Mutating a nanobody against a secreted Actinomycetes protein

An arginine in a loop of the target, two places along from a phenylalanine, stood out at the binding site. The target was a secreted protein from Actinomycetes, possibly one domain of it, and the binder was a 126-residue nanobody. Every structure and every judgment of binding here was computed, and none was measured.

Target sequence: MRYLSIPFAVLAAGACLSFATPAGATSTPVSAPAAVDGYQVVTLPNANVPNFQRRTVTCPAGKRVIGGGAEAQGNEAILVGSFPTPSGNGWIGLGRQTGNSTVGISVFAICANA

Starting nanobody: EVQLVESGGGLVQAGDSLRLSCTASGRLSSNYLLAWFRQAPGKEREFVSVILTSRGITDYADSVRGRFSISADSAKNTVYLQMNSLKPEDTAVYYCAVQDIRSPNTSDLLDAMDHWGQGTQVTVSS

Co-folded model of the target and the binder:
């Protein structure tokens, strides 16, 4: 796809990716408050593990988990589970793919000071 | 506590079929994995098949894929292992086991099981 130089018809849209929707009609910019002390996202990057075997990411010392998630990658991959550790300091993910004994799993935790 | 009882084992000929059952006493959560393992004489216990009963997600060891089929009947608290085209190398004690999918245990599936059945013998003669 070729882009023409846009003199700053920036006030105009790029062709197919996003037209400037008038964000102002339905929303104000949301200020991200600094209300969550020590906010940090930690990630366990994708790696292959046996189907149904759990991967766990842990918050740094002194922090607790306040959210998290996981991704399963592979042939018809299924995210089997995604949930916090019982200790409250990390996140667990597991999955399964079809036709292979292993599956790609990544996990992240959203951490904050306790 | 969940207690598991296997049944349906026996002596069969190579090429025959056999269906194992694993019946749980007590109330089963919709969030558990049930797996079949087997142990041949002189060998370690090995994975055969697994089902997440709430969603019907399954997996099989390569040695049984295409010959064995796992299914669940939640109304009967029972999981079945249909074993077709049996071979002498399928001879083993077959165990069912369960774990809560939300368990924090990060061990391999075998080592992460919470409850085990007593086992049922399957013998396949030539």
């Amino acid at each position: 796809m070729r882009y023409l130089s846009i003199p700053f018809a920036v006030l105009a849209a790029g062709a197919c990716l996003s037209f400037a929707t008038p964000a102002g009609a339905t929303s104000t910019p949301v200020s991200a408050p600094a209300a969550v002390d020590g906010y940090q996202v930690v990630t366990l990057p994708n790696a292959n593990v046996p189907n149904f075997q759990r991967r766990t990411v842990t918050c740094p010392a002194g922090k607790r988990v306040i959210g998290g998630g996981a991704e399963a990658q592979g042939n018809e991959a299924i995210l089997v589970g995604s949930f916090p550790t019982p200790s409250g300091n990390g996140w667990i993910g597991l999955g399964r793919q079809t036709g292979n004994s292993t599956v790609g799993i990544s996990v992240f935790a959203i951490c904050a000071n306790a | 506590e969940v207690q598991l009882v296997e049944s349906g084992g026996g002596l069969v000929q190579a090429g025959d079929s056999l269906r194992l059952s694993c019946t749980a006493s007590g109330r089963l959560s919709s969030n558990y994995l049930l797996a079949w393992f087997r142990q041949a004489p002189g060998k370690e216990r090995e994975f055969v098949s697994v089902i997440l009963t709430s969603r019907g997600i399954t997996d099989y060891a390569d040695s049984v894929r295409g010959r064995f089929s796992i299914s669940a009947d939640s109304a009967k608290n029972t999981v079945y292992l249909q074993m077709n085209s049996l071979k002498p190398e399928d001879t083993a004690v077959y165990y069912c086991a369960v774990q809560d999918i939300r368990s924090p245990n990060t061990s391999d599936l075998l080592d992460a099981m919470d409850h085990w059945g007593q086992g049922t013998q399957v013998t396949v003669s030539s």

Numbering runs sequentially along each chain and follows no antibody scheme. Residues belong to the binder unless marked as the target's. In the starting model, CDR3 gathered around target R54, hydrogen bonding to it through Q99 and the backbones of I101, S103 and N105. L33, V50 and D59 lay against target F52, and I57 against target I78 and R96. Each step mutated the baseline, meaning the best design so far.

Step 1 made D59N in CDR2, and predicted affinity was far lower. D59 had hydrogen bonded to target N51 beside target F52, whereas the variant could not be placed reliably. Asparagine has nearly the same shape, so aspartate's charge or its pair of acceptor oxygens probably mattered.

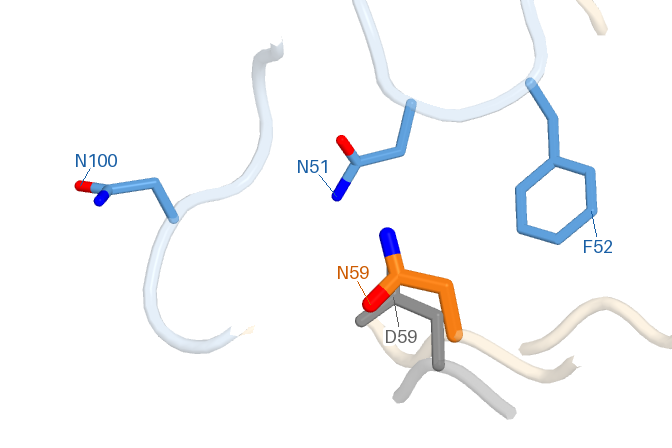
D59N near target N51, F52 and N100, with the old side chain gray, the new one orange and target residues blue. Here and below, any dashes link polar atoms that lie close in one sampled model; the text counts only contacts that most of the models share.

Step 2 paired T58E in CDR2 with S103P in CDR3, and predicted binding was greatly reduced. T58 had grazed target R96, and the S103 backbone had bonded to target R54. No dependable complex emerged. Proline may have distorted that backbone, but the added glutamate could also have been responsible.

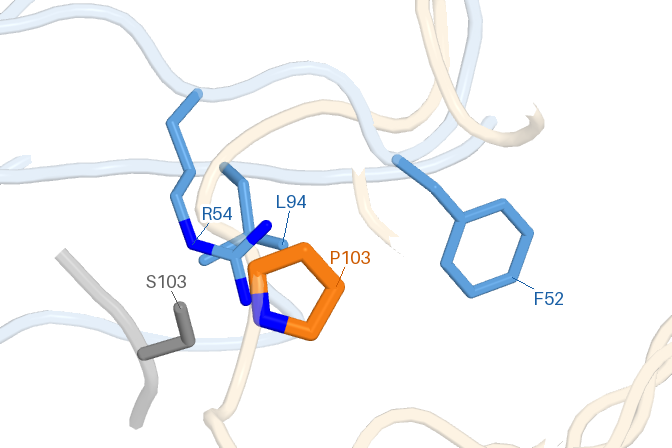
S103P laid onto the earlier design's pose, with target F52, R54 and L94.

Step 3 combined D59I with I101R and was predicted to be very harmful. The binder's position became uncertain. Isoleucine could not reproduce the D59 hydrogen bond to target N51, and arginine put a positive charge where I101 had met target R54. Either was a plausible cause.

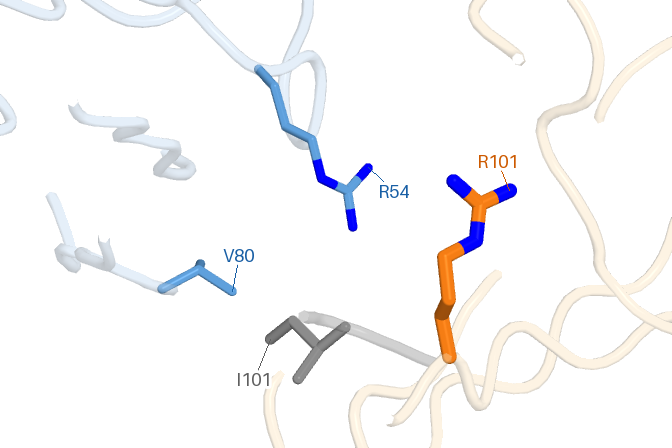
I101R superimposed on the earlier pose, beside target R54 and V80.

Step 4 introduced D108P in CDR3, which was expected to enhance affinity. Aspartate had only brushed target Q53, while proline rested against it, and neighboring L109 reached target F52. The ring may have held this stretch in a shape suited to both contacts. D108P entered the baseline.

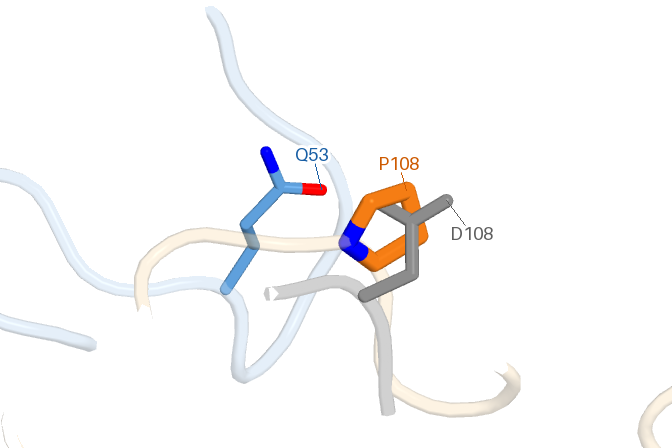
D108P beside target Q53.

Step 5 tried L52I in CDR2 with P108Y, leaving the nanobody much less likely to bind, by the model. L52 had made marginal contact with target V80, and P108 had leaned on target Q53. Losing the proline's constraint was one possible explanation, though there was no trustworthy pose to inspect.

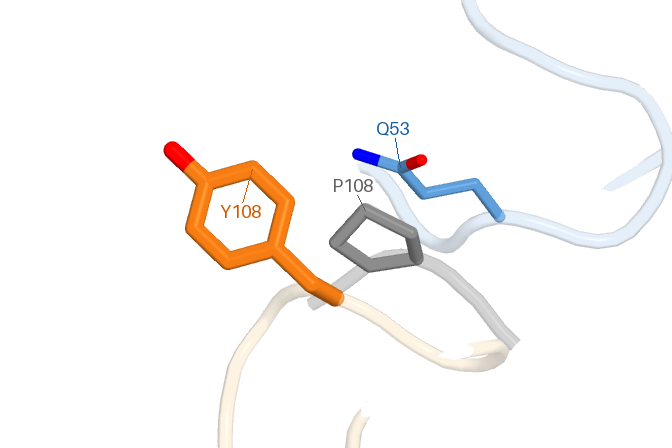
P108Y overlaid on the earlier pose, next to target Q53.

Step 6, I57T in CDR2, sharply lowered predicted affinity. Isoleucine had lain against target I78 and R96, and with threonine the model found no convincing arrangement. A shorter, polar side chain probably covered this partly hydrophobic patch poorly.

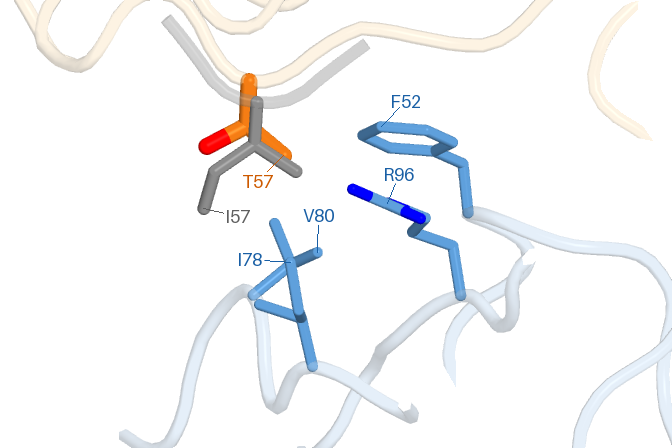
I57T among target F52, I78, V80 and R96.

Step 7 made the adjacent mutation T58I, and predicted binding fell steeply. In the baseline, the T58 backbone hydrogen bonded to target R96, but I58 kept only a faint contact. D59 also left target F52, while I57 gained contact with it and I101 with target V80. Threonine may have helped position the CDR2 backbone, and the added packing did not appear to compensate.

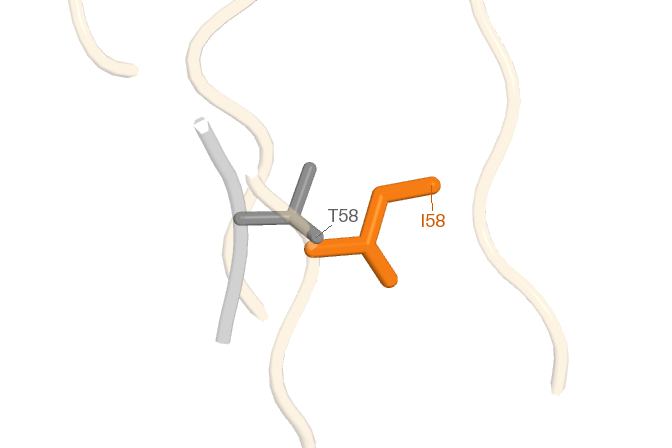
T58I, with no target residue close enough to be drawn.

Step 8 brought together V50W in CDR2 and S107T in CDR3, a pair expected to reduce affinity greatly. V50 had sat against target F52, while S107 had scarcely met target Q53. The variant had no well-defined binding mode. Crowding by tryptophan seemed the likelier cause, although it was not tested alone.

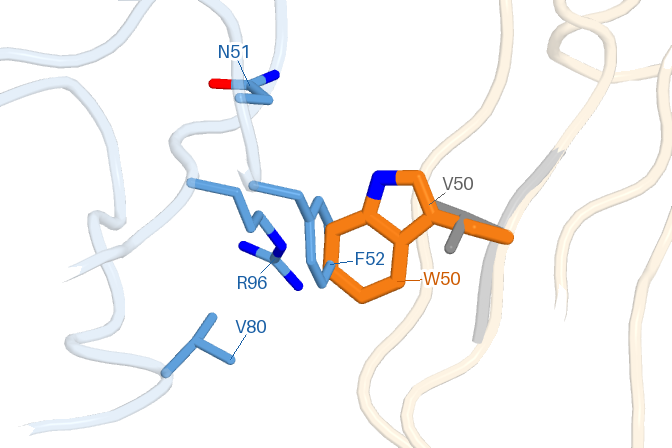
V50W placed on the earlier pose, with target N51, F52, V80 and R96.

Step 9 made L52A and T106D, and predicted affinity was higher. A52 remained at the margin, near target F52 and V80. In CDR3, D106 kept threonine's backbone bond to target Q53 and its contact with target R54. It added packing against target R55 and T56, plus hydrogen bonds to both the backbone and side chain of the latter, a natural role for a carboxylate. I101 gained target F83 and L94, and P104 gained target I92, while the I101 bond to target R54 and the P108 packing against target Q53 were lost. The new bonds suggested that aspartate contributed, but the two mutations were not separated. Both were carried forward.

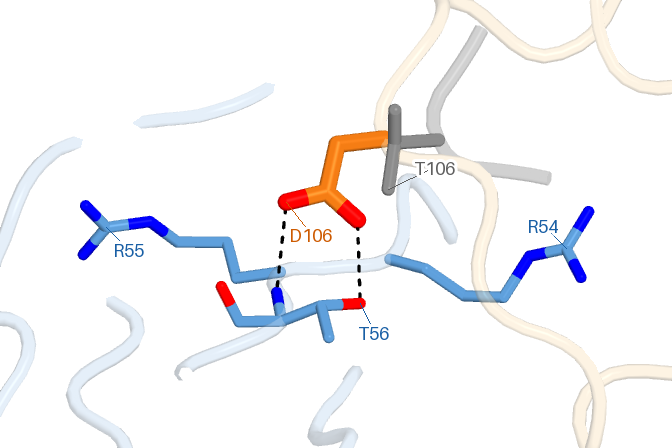
T106D with target R54, R55 and T56.

Step 10 combined N31T in CDR1 with D106E and was predicted to be harmful. T31 reached target F83, where asparagine had made no stable contact. E106 still bonded to the backbone of target T56, but lost the bond to its side chain and the packing against target R54. Glutamate's extra carbon may have spoiled the fit despite the unchanged charge.

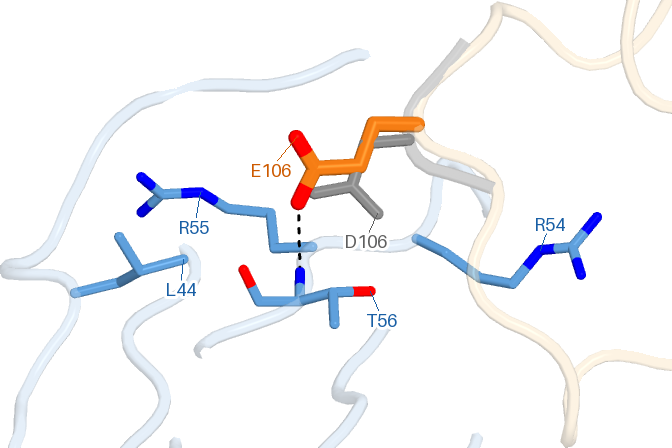
D106E with target L44, R54, R55 and T56.

Step 11 introduced L34M in CDR1, and predicted binding was essentially unchanged. Neither side chain made lasting contact with the target, consistent with a harmless exchange of similar hydrophobic residues. The baseline kept leucine.

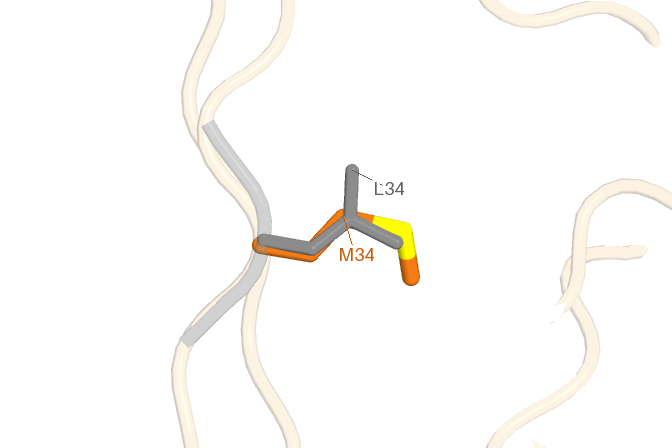
L34M, with no target residue near enough to show.

Step 12 made I101F and L109Y in CDR3, and the model rated binding much less likely. F101 retained target F83 and L94 and regained a backbone bond to target R54, while Y109 lay against target Q53 instead of target F52. Q99 gained packing against target R54, but R102 lost target F83, and D106 lost packing against target R54 and T56. The larger rings may have displaced other parts of the loop.

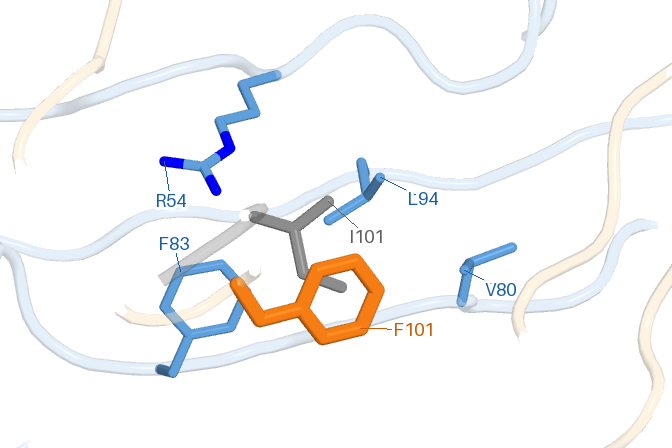
I101F among target R54, V80, F83 and L94.

Step 13 paired L33Y in CDR1 with P104F in CDR3, which lowered predicted affinity. Residue 33 moved from target F52 to target V80 and L94. Residue 104 kept target T56 and T85 but exchanged target I92 for target P86. The Q99 bond to target R54 disappeared, as did the I101 contact with target L94 and the R102 contact with target F83. The aromatics seemed to find new partners at the expense of existing ones.

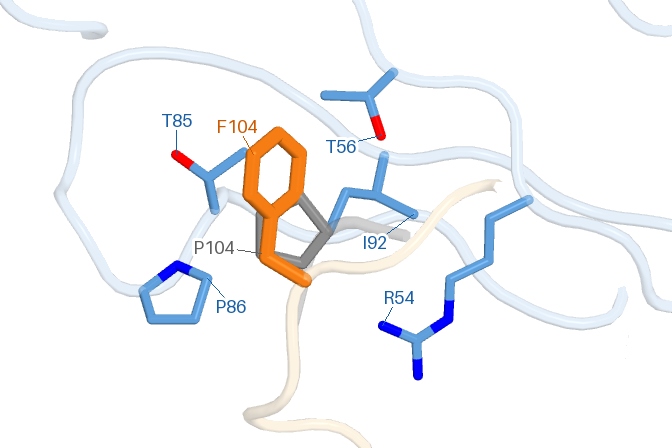
P104F with target R54, T56, T85, P86 and I92.

Step 14 tried D59F with I101L, and predicted binding was much reduced. F59 touched target N51, F52 and S101 but could not make aspartate's hydrogen bond, and the T58 backbone bond to target R96 went too. L101 kept target F83 and L94 and added contacts with target R54. The losses thus pointed toward CDR2, in line with step 1, without clearing I101L.

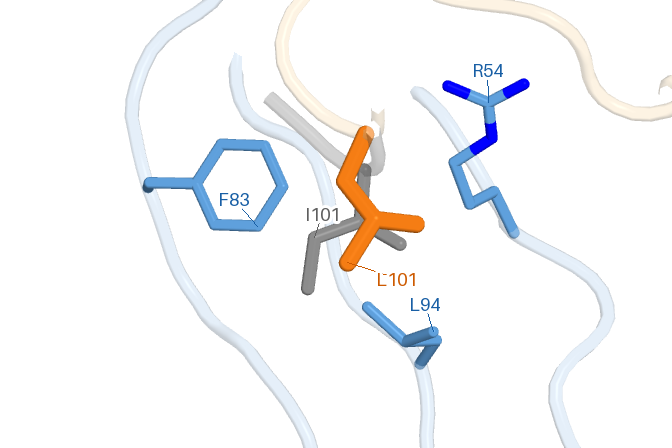
I101L beside target R54, F83 and L94.

Step 15 made Q99V and S103N in CDR3, and the pair was predicted to be helpful. Valine gave up glutamine's hydrogen bond to target R54, N103 preserved serine's backbone bond to that residue, and D59 gained packing against target N51. These contacts did not readily explain the improvement. Both mutations joined the baseline.

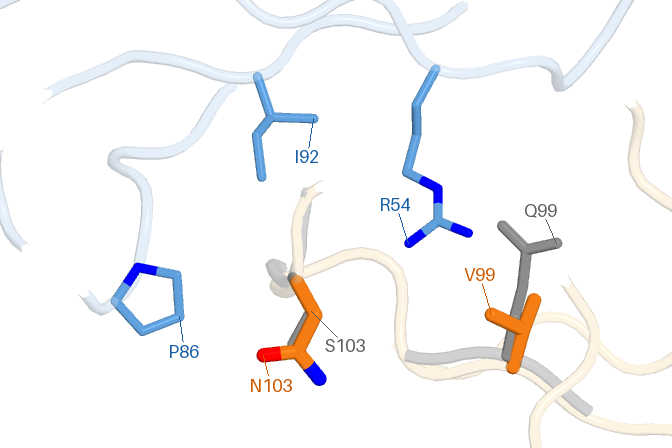
S103N and Q99V with target R54, P86 and I92.

Step 16 combined I101D with P104F, and predicted affinity dropped a long way. I101 had been touching target R54, F83 and L94, of which aspartate kept only F83. F104 held target I92 and gained target P86, but lost target T56 and T85. The N105 backbone bond to target R54 also broke. A carboxylate probably suited the hydrophobic patch poorly, even with an arginine nearby, though phenylalanine may have shared the blame.

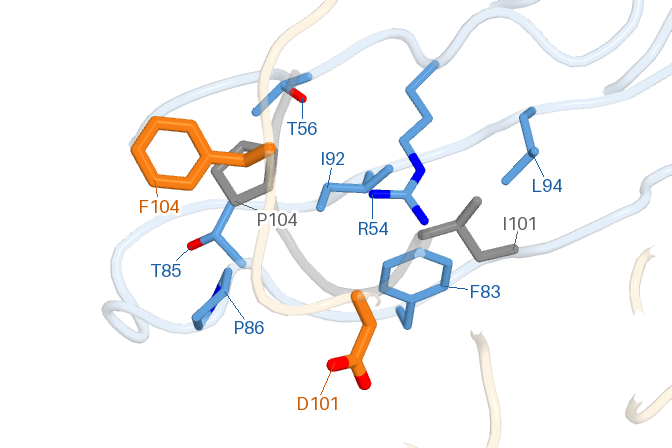
P104F and I101D with target R54, T56, F83, T85, P86, I92 and L94.

Step 17 introduced P104Y and D106T, which together were expected to reduce affinity severely. Residue 104 left target T56, T85 and I92 for target R54 and the backbone of target F52. T106 kept the backbone bond to target Q53 but lost both hydrogen bonds to target T56, along with packing against target R54 and R55. Tyrosine's new bonds apparently could not replace the contacts around target T56.

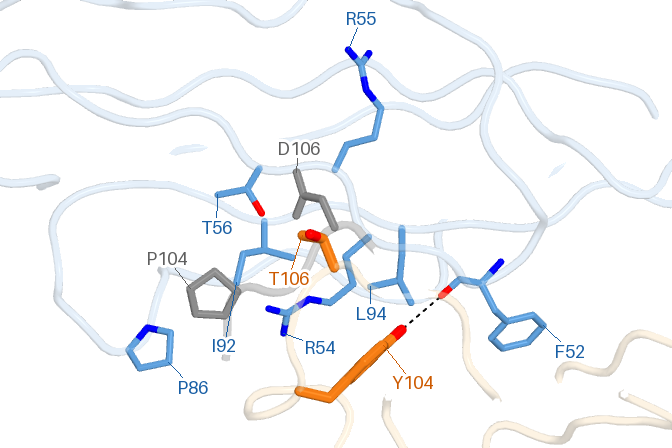
D106T and P104Y with target F52, R54, R55, T56, P86, I92 and L94.

Step 18 made N105S in CDR3, and predicted binding was reduced. The backbone bond to target R54 gave way to glancing contacts, and neighboring D106 lost its packing against target R54 and R55 and its bond to the side chain of target T56. Asparagine may therefore have supported the local shape of the loop.

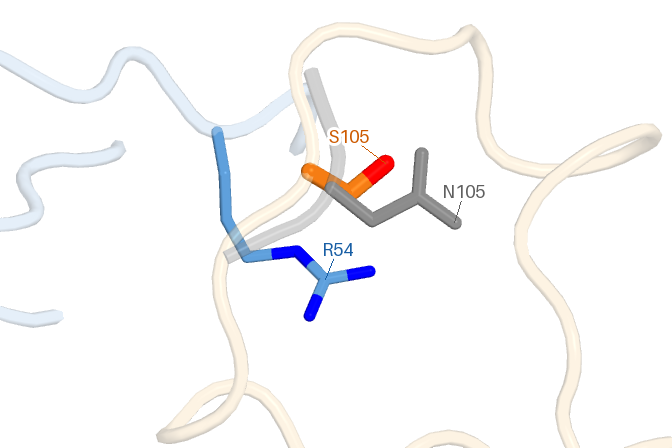
N105S beside target R54.

The best design overall came from step 15 and carried L52A, Q99V, S103N, T106D and D108P. Its predicted binding was far better than that of the starting nanobody, and its interface was modelled with confidence.

Final nanobody: EVQLVESGGGLVQAGDSLRLSCTASGRLSSNYLLAWFRQAPGKEREFVSVIATSRGITDYADSVRGRFSISADSAKNTVYLQMNSLKPEDTAVYYCAVVDIRNPNDSPLLDAMDHWGQGTQVTVSS

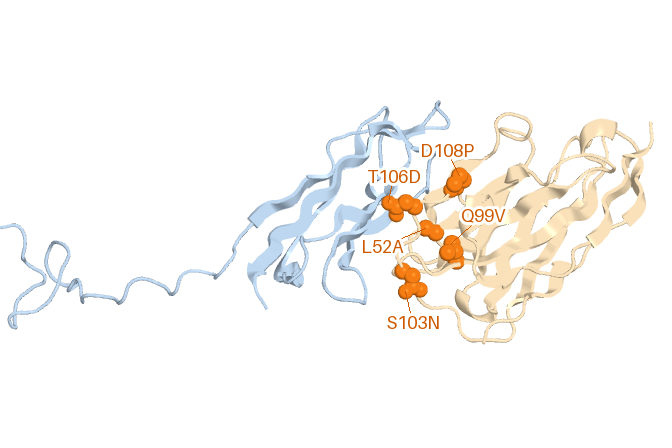
The whole final complex, with the target pale blue, the binder pale orange and side chains that differ from the start as orange spheres.

Against this target, the predictions favored a CDR3 that held target R54 through backbone hydrogen bonds, from D100, N103 and N105 in the final model. The side-chain bond from Q99 was dispensable, at least alongside S103N. Around that core they favored isoleucine at 101 against target F83 and L94, a compact proline at 104 against target T56, T85 and I92, asparagine at 105, and a short carboxylate at 106 bonding to target T56. The preferences at 101, 104 and 106 rested on paired mutations, whereas proline at 108 helped on its own.

The rest of the modelled interface surrounded target F52 with the aliphatic side chains of L33, V50, I57 and L109, while binder R55 bonded to the backbone of target L79 and V80. Here the predictions favored keeping hydrophobic I57, T58 with its backbone bond to target R96, and D59 with its bond to target N51. They argued against charge at 101 and against aromatic replacements at the interface, since every variant carrying one fared worse. Even mild exchanges such as D59N and N105S lowered predicted affinity where the original residue took part in a hydrogen bond to the target.